The starting design is a nanobody that rests against two helices and the nearby loops of a bacterial carbonic anhydrase.

Target sequence: MSHGKFASLITCMDGRVQNAGNEFMKKTFNVDYVDVITEPGPNKILSENNLNAIVDNIYKRVDVSVFSHGSDVIAVAGHYDCAGNPVNKETQDIQTANAAKLIKAKFPDKKVIGLWIDKDFKTAEIIYTAE

Starting nanobody: QVQLVESGGGLVRTGGSLRLSCAASGSTSGILAMKWYRQAPGLQREWIATIYRGGKVKYASSVEGRFTGSRENEETVYLYLNNLEPEDTAVYYCEVRFMGSAADYWGQGTQVTVSS

Folding the sequences together gives this model.
């Protein structure tokens, strides 16, 4: 049995963004733990809406967070200077919002947000809240 | 491969009630949740309820208090539709969520028609 409150964060594997993403989720949603699910540029990967092994594995880890740990919030993040998604913030925010919409379709009873982690690798902001 | 069959739709007067059922068959191990959606003519599909494996139910605000979901077993769920209004007229669909799959599995739908 898990104790405490969890949130789910889909973010880049880039080590520079890990502290910012985790602390943002804990503070903003008053959770004790953050389940971190990484790929190189996962906002791009999910926004493409493909059916492949990488996407299946992302959702498997989200399923553990939601169904085993009880997470009620799922975030997907883009970030400045992402090697796996080397496009500007405007393009990343569109991809992040699309990824959040797709996640919301699978988890319609959960809060789903898109984040941006800025060039200081410390500041995170909500750029989209899925309805 | 899983198959989903919705049933229980029909024609009912305003204020009436119906019970919809969704039965999953075939490869049903690993079902995490069964969900209800509806789609009225010319509108986008609307999420109604999620029924978790443990029996907990979450509802869309549009139907909370009027609709009740329940789980008979791991493969069968119900949706009780009460105090029906003409705007509840739609095809009602069941969907399943499997662990570790990005793919969604849908039934064929069952028609609910609420007359004035």
């Amino acid at each position: 049995m898990s104790h405490g409150k969890f949130a789910s964060l889909i973010t880049c594997m880039d080590g520079r963004v890990q502290n910012a993403g985790n602390e943002f989720m804990k503070k903003t949603f008053n959770v004790d733990y953050v389940d971190v699910i990484t790929e190189p540029g996962p906002n791009k990967i999910l926004s493409e809406n493909n059916l492949n092994a990488i996407v299946d594995n992302i959702y498997k880890r989200v399923d553990v967070s939601v169904f085993s740990h009880g997470s009620d919030v799922i975030a997907v993040a883009g970030h400045y200077d992402c090697a796996g998604n080397p496009v500007n913030k405007e393009t990343q925010d569109i991809q992040t919002a699309n990824a959040a919409k797709l996640i919301k379709a699978k988890f319609p009873d959960k809060k789903v947000i898109g984040l941006w982690i800025d060039k200081d690798f410390k500041t995170a902001e909500i750029i989209y809240t899925a309805e | 491969q899983v198959q989903l069959v919705e049933s229980g739709g029909g024609l009912v007067r305003t204020g009436g009630s119906l019970r919809l059922s969704c039965a999953a068959s075939g490869s049903t191990s690993g079902i995490l949740a069964m969900k209800w959606y509806r789609q009225a003519p010319g509108l986008q599909r609307e999420w109604i309820a999620t029924i978790y494996r443990g029996g907990k139910v979450k509802y869309a605000s549009s139907v909370e208090g009027r609709f009740t979901g329940s789980r008979e077993n791991e493969e069968t769920v119900y949706l009780y539709l009460n105090n029906l209004e003409p705007e509840d007229t739609a095809v009602y669909y069941c969907e399943v969520r499997f662990m570790g799959s990005a793919a969604d599995y849908w039934g064929q739908g069952t028609q609910v028609t609420v007359s004035s």

Residues are numbered sequentially along each chain, without an antibody numbering scheme. All structures and binding effects here come from computation, not experiment.

The nanobody's L32, A33 and Y52 gather around target F67, while W47, Y52 and K58 meet the target loop containing P108 and D109. From CDR3, R97 forms a salt bridge with target D63, and D104 forms another with target K106. Every mutation is in the nanobody, and each mutant is compared with its parent, the best design up to that point.

## F98K

Q: F98, in CDR3, only grazes target D63. What happens when it becomes lysine?

A: Predicted affinity is much higher, and this mutant becomes the parent. K98 still only grazes D63. Nearby, R97 gains contact with target K106, while A102 stops packing against target D56. Positive charge may suit the neighbourhood of D63, but these contacts do not explain so large a gain.

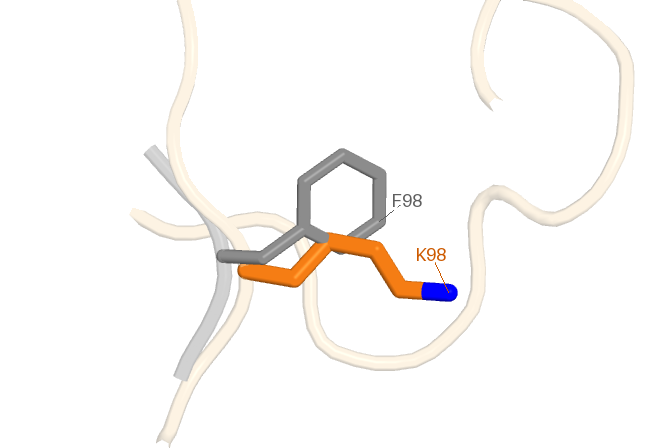
F98K, with no target residue close enough to draw; close-ups show old side chains in gray, new ones in orange and target residues in blue. Here and below, any dashes link polar atoms that lie close in one sampled model; the text follows the consensus of the predictions, so the two can differ.

## K58S and K98V

Q: K58, in CDR2, lies against target D109 and near the like charge of target K110, while K98 brushes target D63. How do serine and valine fare in their places?

A: The result is a large predicted loss, so the parent stays. S58 hydrogen bonds to D109 and V98 remains peripheral, but the nanobody's T50 loses contact with D109. Removing two positive charges near acidic residues could be the cost, though neither mutation is isolated.

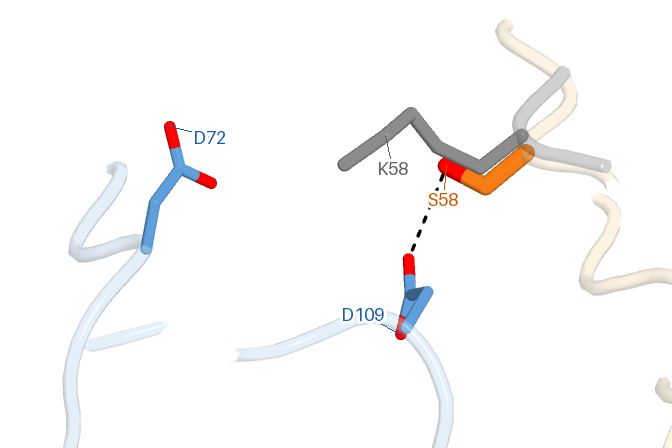
K58S beside target D72 and D109.

## D104Q

Q: D104 pairs with the charge of target K106. What does neutral glutamine do here?

A: This mutant is predicted to bind worse and is set aside. Q104 hydrogen bonds to the backbone of target A105 and rests against K106. That apparently fails to repay the loss of the salt bridge and of a hydrogen bond from the nanobody's A102 backbone to K106.

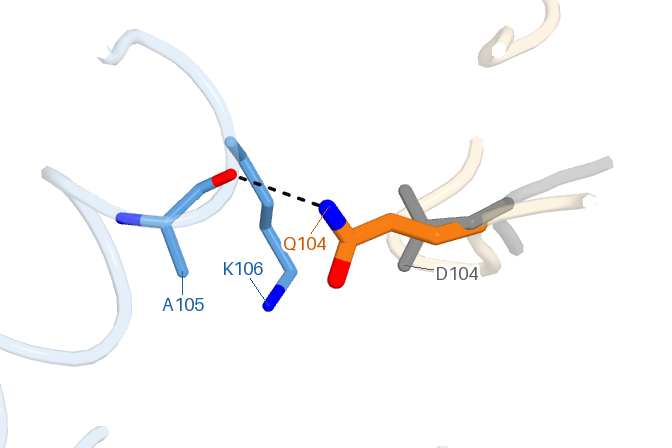
D104Q with target A105 and K106.

## A33I and R97Y

Q: A33 sits against target F67, and R97 bridges to target D63 while touching target K106. What follows from isoleucine at 33 and tyrosine at 97?

A: The modelled interface deteriorates sharply, leaving no reliable placement for the nanobody, and the parent is kept. Tyrosine cannot form the salt bridge, and isoleucine may crowd F67. Either could be responsible.

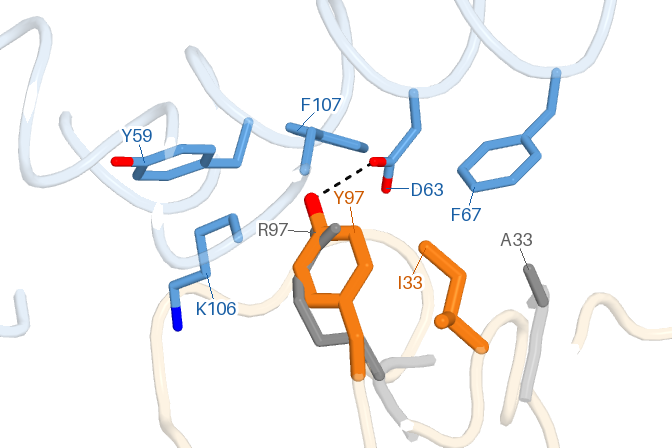
R97Y and A33I among target Y59, D63, F67, K106 and F107.

## M99F and D104Q

Q: M99 contacts target D63, and D104 has its salt bridge to target K106. What if M99F accompanies D104Q?

A: Predicted affinity is higher, and both mutations enter the new parent. F99 spreads across target K60, D63 and V64. Q104 again reaches the backbone of target A105, while the nanobody's K35 and A102 lose hydrogen bonds to K106. Since D104Q alone gives a predicted loss, the gain probably comes from F99, whose ring can cover valine and the carbon chain of lysine.

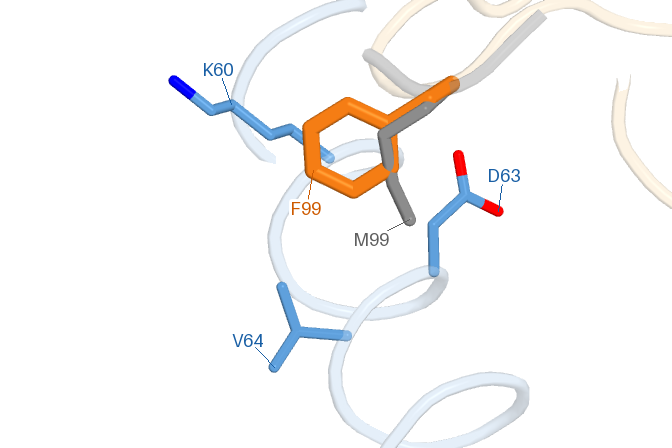
M99F with target K60, D63 and V64.

## F99Q and S101Y

Q: F99 covers target K60, D63 and V64, while S101 lightly touches target D56, Y59 and D63. How does the design respond to F99Q with S101Y?

A: The pair is predicted to impair binding and is dropped. Q99 keeps only D63, and Y101 leans on D56. In CDR2, T50 and Y52 lose hydrogen bonds to target D109 and K110, respectively. Reduced hydrophobic contact at 99 is a plausible cause, although Y101 may contribute.

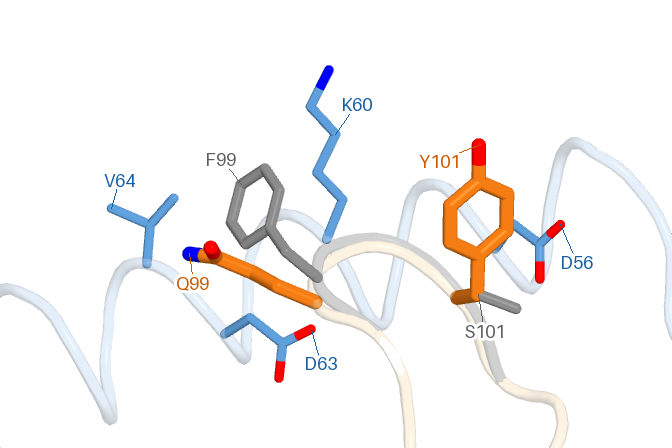
F99Q and S101Y near target D56, K60, D63 and V64.

## A33M and T50I

Q: A33 meets target F67, and T50 hydrogen bonds to target D109. What comes of methionine at 33 and isoleucine at 50?

A: Predicted affinity is far lower, with no dependable binding arrangement, so neither is kept. Isoleucine has no hydroxyl to offer D109, and methionine may need more room than there is beside F67. Their effects cannot be separated.

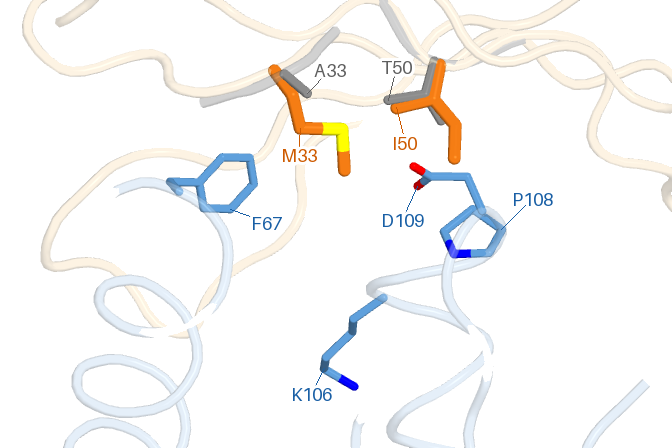
A33M and T50I laid onto the parent's pose, with target F67, K106, P108 and D109.

## F99R

Q: The ring of F99 lies over target K60, D63 and V64. What happens with arginine instead?

A: There is a large predicted loss, and phenylalanine stays. R99 makes only glancing contact with target D63, F67 and S68, forming no salt bridge, and T50 loses its hydrogen bond to target D109. This patch seems to reward a hydrophobic surface, and nearby K60 may repel a positive charge.

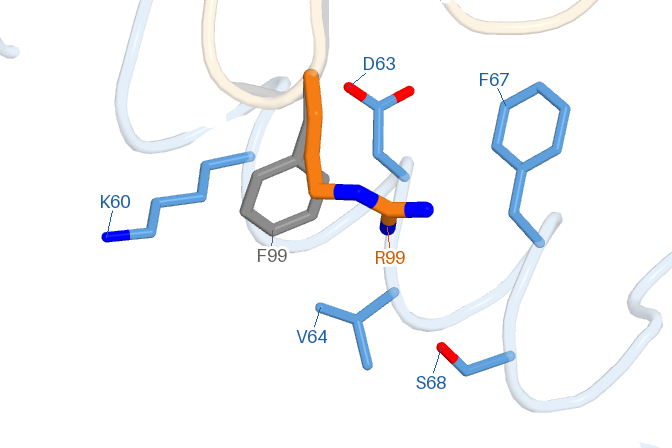
F99R with target K60, D63, V64, F67 and S68.

## T50R and G100R

Q: T50 hydrogen bonds to target D109, and the backbone of G100 does so to target D63. How does arginine at both positions perform?

A: The mutant is predicted to bind much worse, and its position on the target is uncertain. The parent stands. Although both partners are acidic, one or both sites may be too tight for such a long side chain.

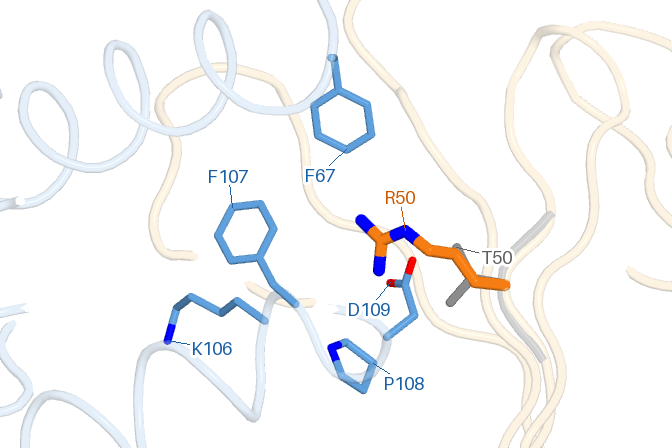
T50R laid onto the parent's pose, near target F67, K106, F107, P108 and D109.

## Y52R and S101T

Q: Y52 rests on target F67 and hydrogen bonds to target D109 and K110, while S101 skims target D56, Y59 and D63. What do Y52R and S101T bring?

A: The modelled interface deteriorates, and the pair is discarded. R52 still meets F67 but loses both hydrogen bonds and puts positive charge near K110. The nanobody's T50 and K58 also lose their hydrogen bond and salt bridge to D109. T101 touches much what serine does, so Y52R is the likelier cause, though it is not tested alone.

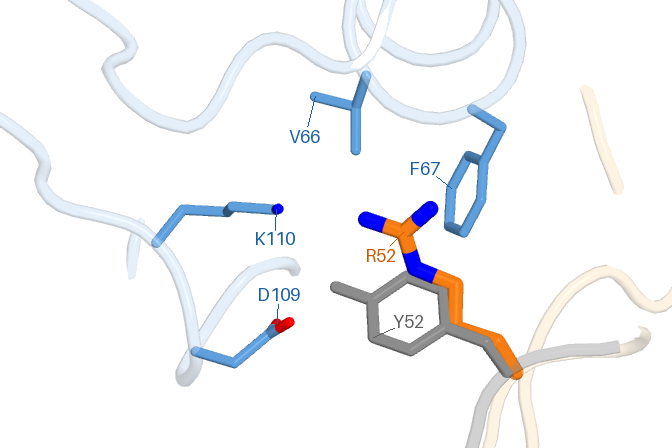
Y52R with target V66, F67, D109 and K110.

## R97F and Q104D

Q: R97 bridges to target D63, Q104 bonds to the backbone of target A105, and both touch target K106. What if 97 becomes phenylalanine and 104 returns to aspartate?

A: Predicted affinity is much lower, no trustworthy complex emerges, and the parent is unchanged. Aspartate at 104 is compatible with earlier designs, so suspicion falls on removing the arginine and its charge pairing with D63.

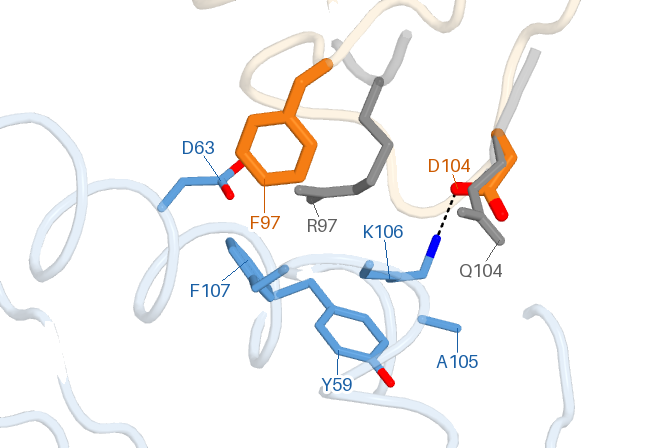
R97F and Q104D among target Y59, D63, A105, K106 and F107.

## G100H

Q: G100 reaches target D63 through its backbone. What is the effect of histidine here?

A: This single mutation is predicted to impair binding severely, leaving the docking uncertain, so glycine is retained. The loop may approach the target helix too closely for a bulky side chain, or need a backbone shape that glycine adopts most easily.

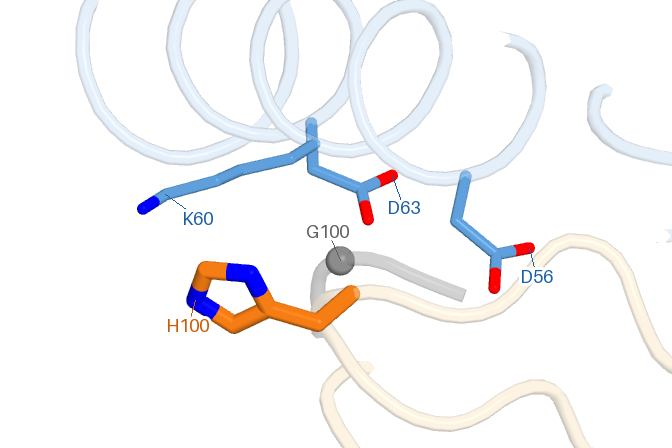
G100H near target D56, K60 and D63.

## F99I and S101D

Q: F99 spans target K60, D63 and V64, and S101 lies at the fringe of target D56, Y59 and D63. How do isoleucine at 99 and aspartate at 101 fare?

A: They bring a large predicted loss without a credible bound structure, and are not carried forward. Isoleucine lacks the ring's broad face, and aspartate would add negative charge near two acidic residues. Either or both may matter.

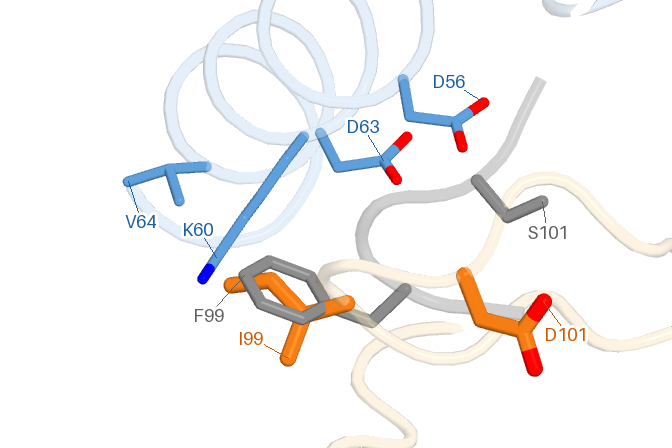
F99I and S101D with target D56, K60, D63 and V64.

## L32F and K58H

Q: L32 touches target F67. In this parent, K58 forms salt bridges with target D72 and D109 and lies near target K110. What do L32F and K58H change?

A: Predicted affinity is about the same, and the parent remains. F32 still touches F67. H58 hydrogen bonds to D109 but gives up the salt bridges, and T50 loses its hydrogen bond to D109. Both sites may be tolerant, or opposing effects may cancel.

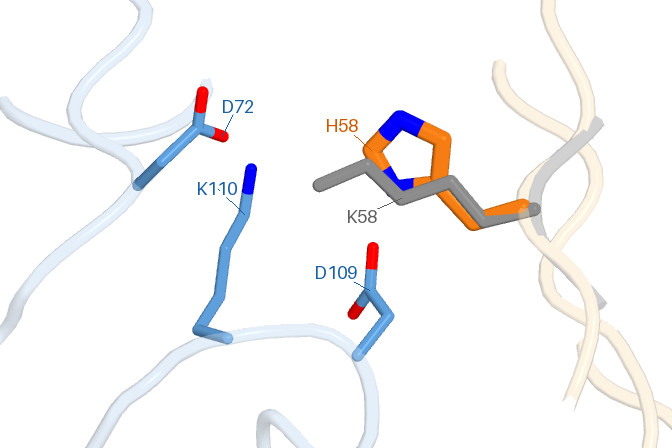
K58H with target D72, D109 and K110.

## S101G

Q: S101 makes only faint contact with target D56, Y59 and D63. What happens when glycine replaces it?

A: The modelled interface deteriorates greatly, so the mutation is rejected. G101 just brushes D56. Elsewhere, T50 and K58 lose their hydrogen bond and salt bridge to target D109, and Q104 stops packing against target K106. Serine's slight contacts do not explain this, but a second consecutive glycine may loosen CDR3.

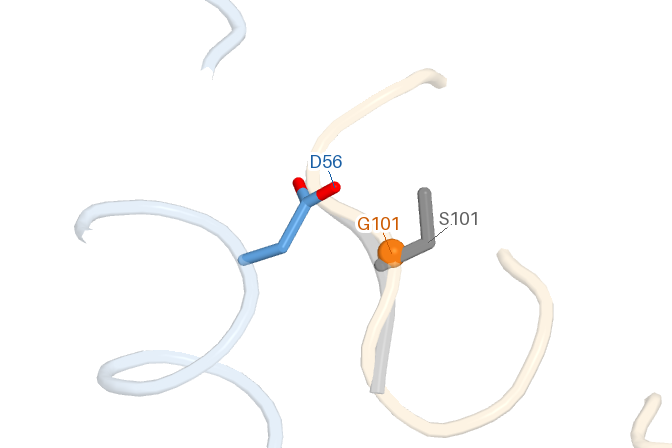
S101G beside target D56.

## S101K and A103Y

Q: S101 sits at the edge of target D56, Y59 and D63, and A103 grazes target L51. What results from lysine at 101 and tyrosine at 103?

A: The pair is predicted to improve binding, and both are kept. K101 forms a salt bridge with D56, while Y103 still only grazes L51. The new charge pair is the likelier explanation, though no mutant separates the two.

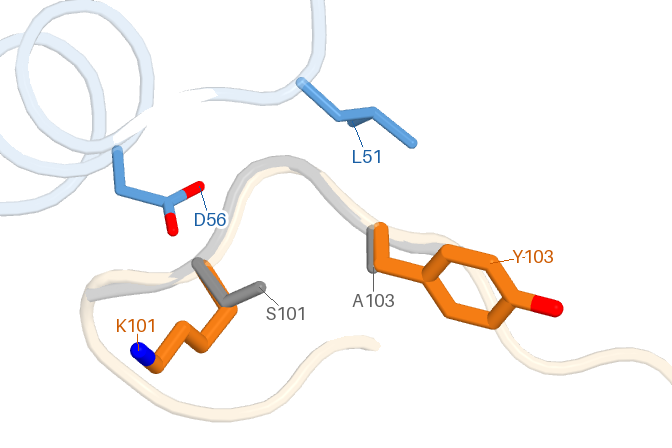
S101K and A103Y with target L51 and D56.

## What the target favors

This last mutant is the best overall. It carries F98K, M99F, S101K, A103Y and D104Q, all in CDR3, and is predicted to bind far better than the starting design, with a confidently modelled interface.

Final nanobody: QVQLVESGGGLVRTGGSLRLSCAASGSTSGILAMKWYRQAPGLQREWIATIYRGGKVKYASSVEGRFTGSRENEETVYLYLNNLEPEDTAVYYCEVRKFGKAYQYWGQGTQVTVSS

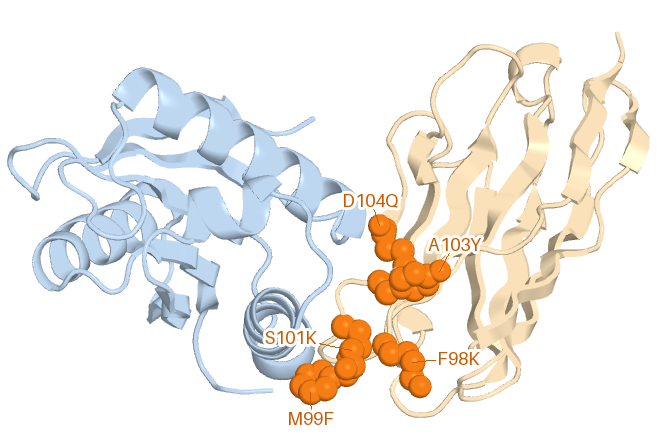
The final complex, with the target in pale blue, the nanobody in pale orange and side chains that differ from the start as orange spheres.

Along the target's helix, the predictions favor positive charge facing the acids: the nanobody's R97 at target D63 and, less certainly, K101 at target D56. Between them, they favor phenylalanine at 99 over target K60 and V64, and glycine at 100 with its backbone bonded to D63. Lysine is strongly preferred to phenylalanine at 98 despite little direct contact. Q104 comes along with F99, but aspartate is preferred in the only direct comparison.

On the other side, the favored designs keep small A33 against target F67, the hydroxyl of T50 at target D109, and Y52 spanning F67, D109 and K110. Positions 32 and 58 appear more flexible.

The clearest things to avoid, by these predictions, are arginine at 99, histidine at 100 and glycine at 101. Larger residues at 33 or 50, aromatic replacements for R97, arginine at 52 and aspartate at 101 also look unfavorable, though that evidence comes only from paired mutations.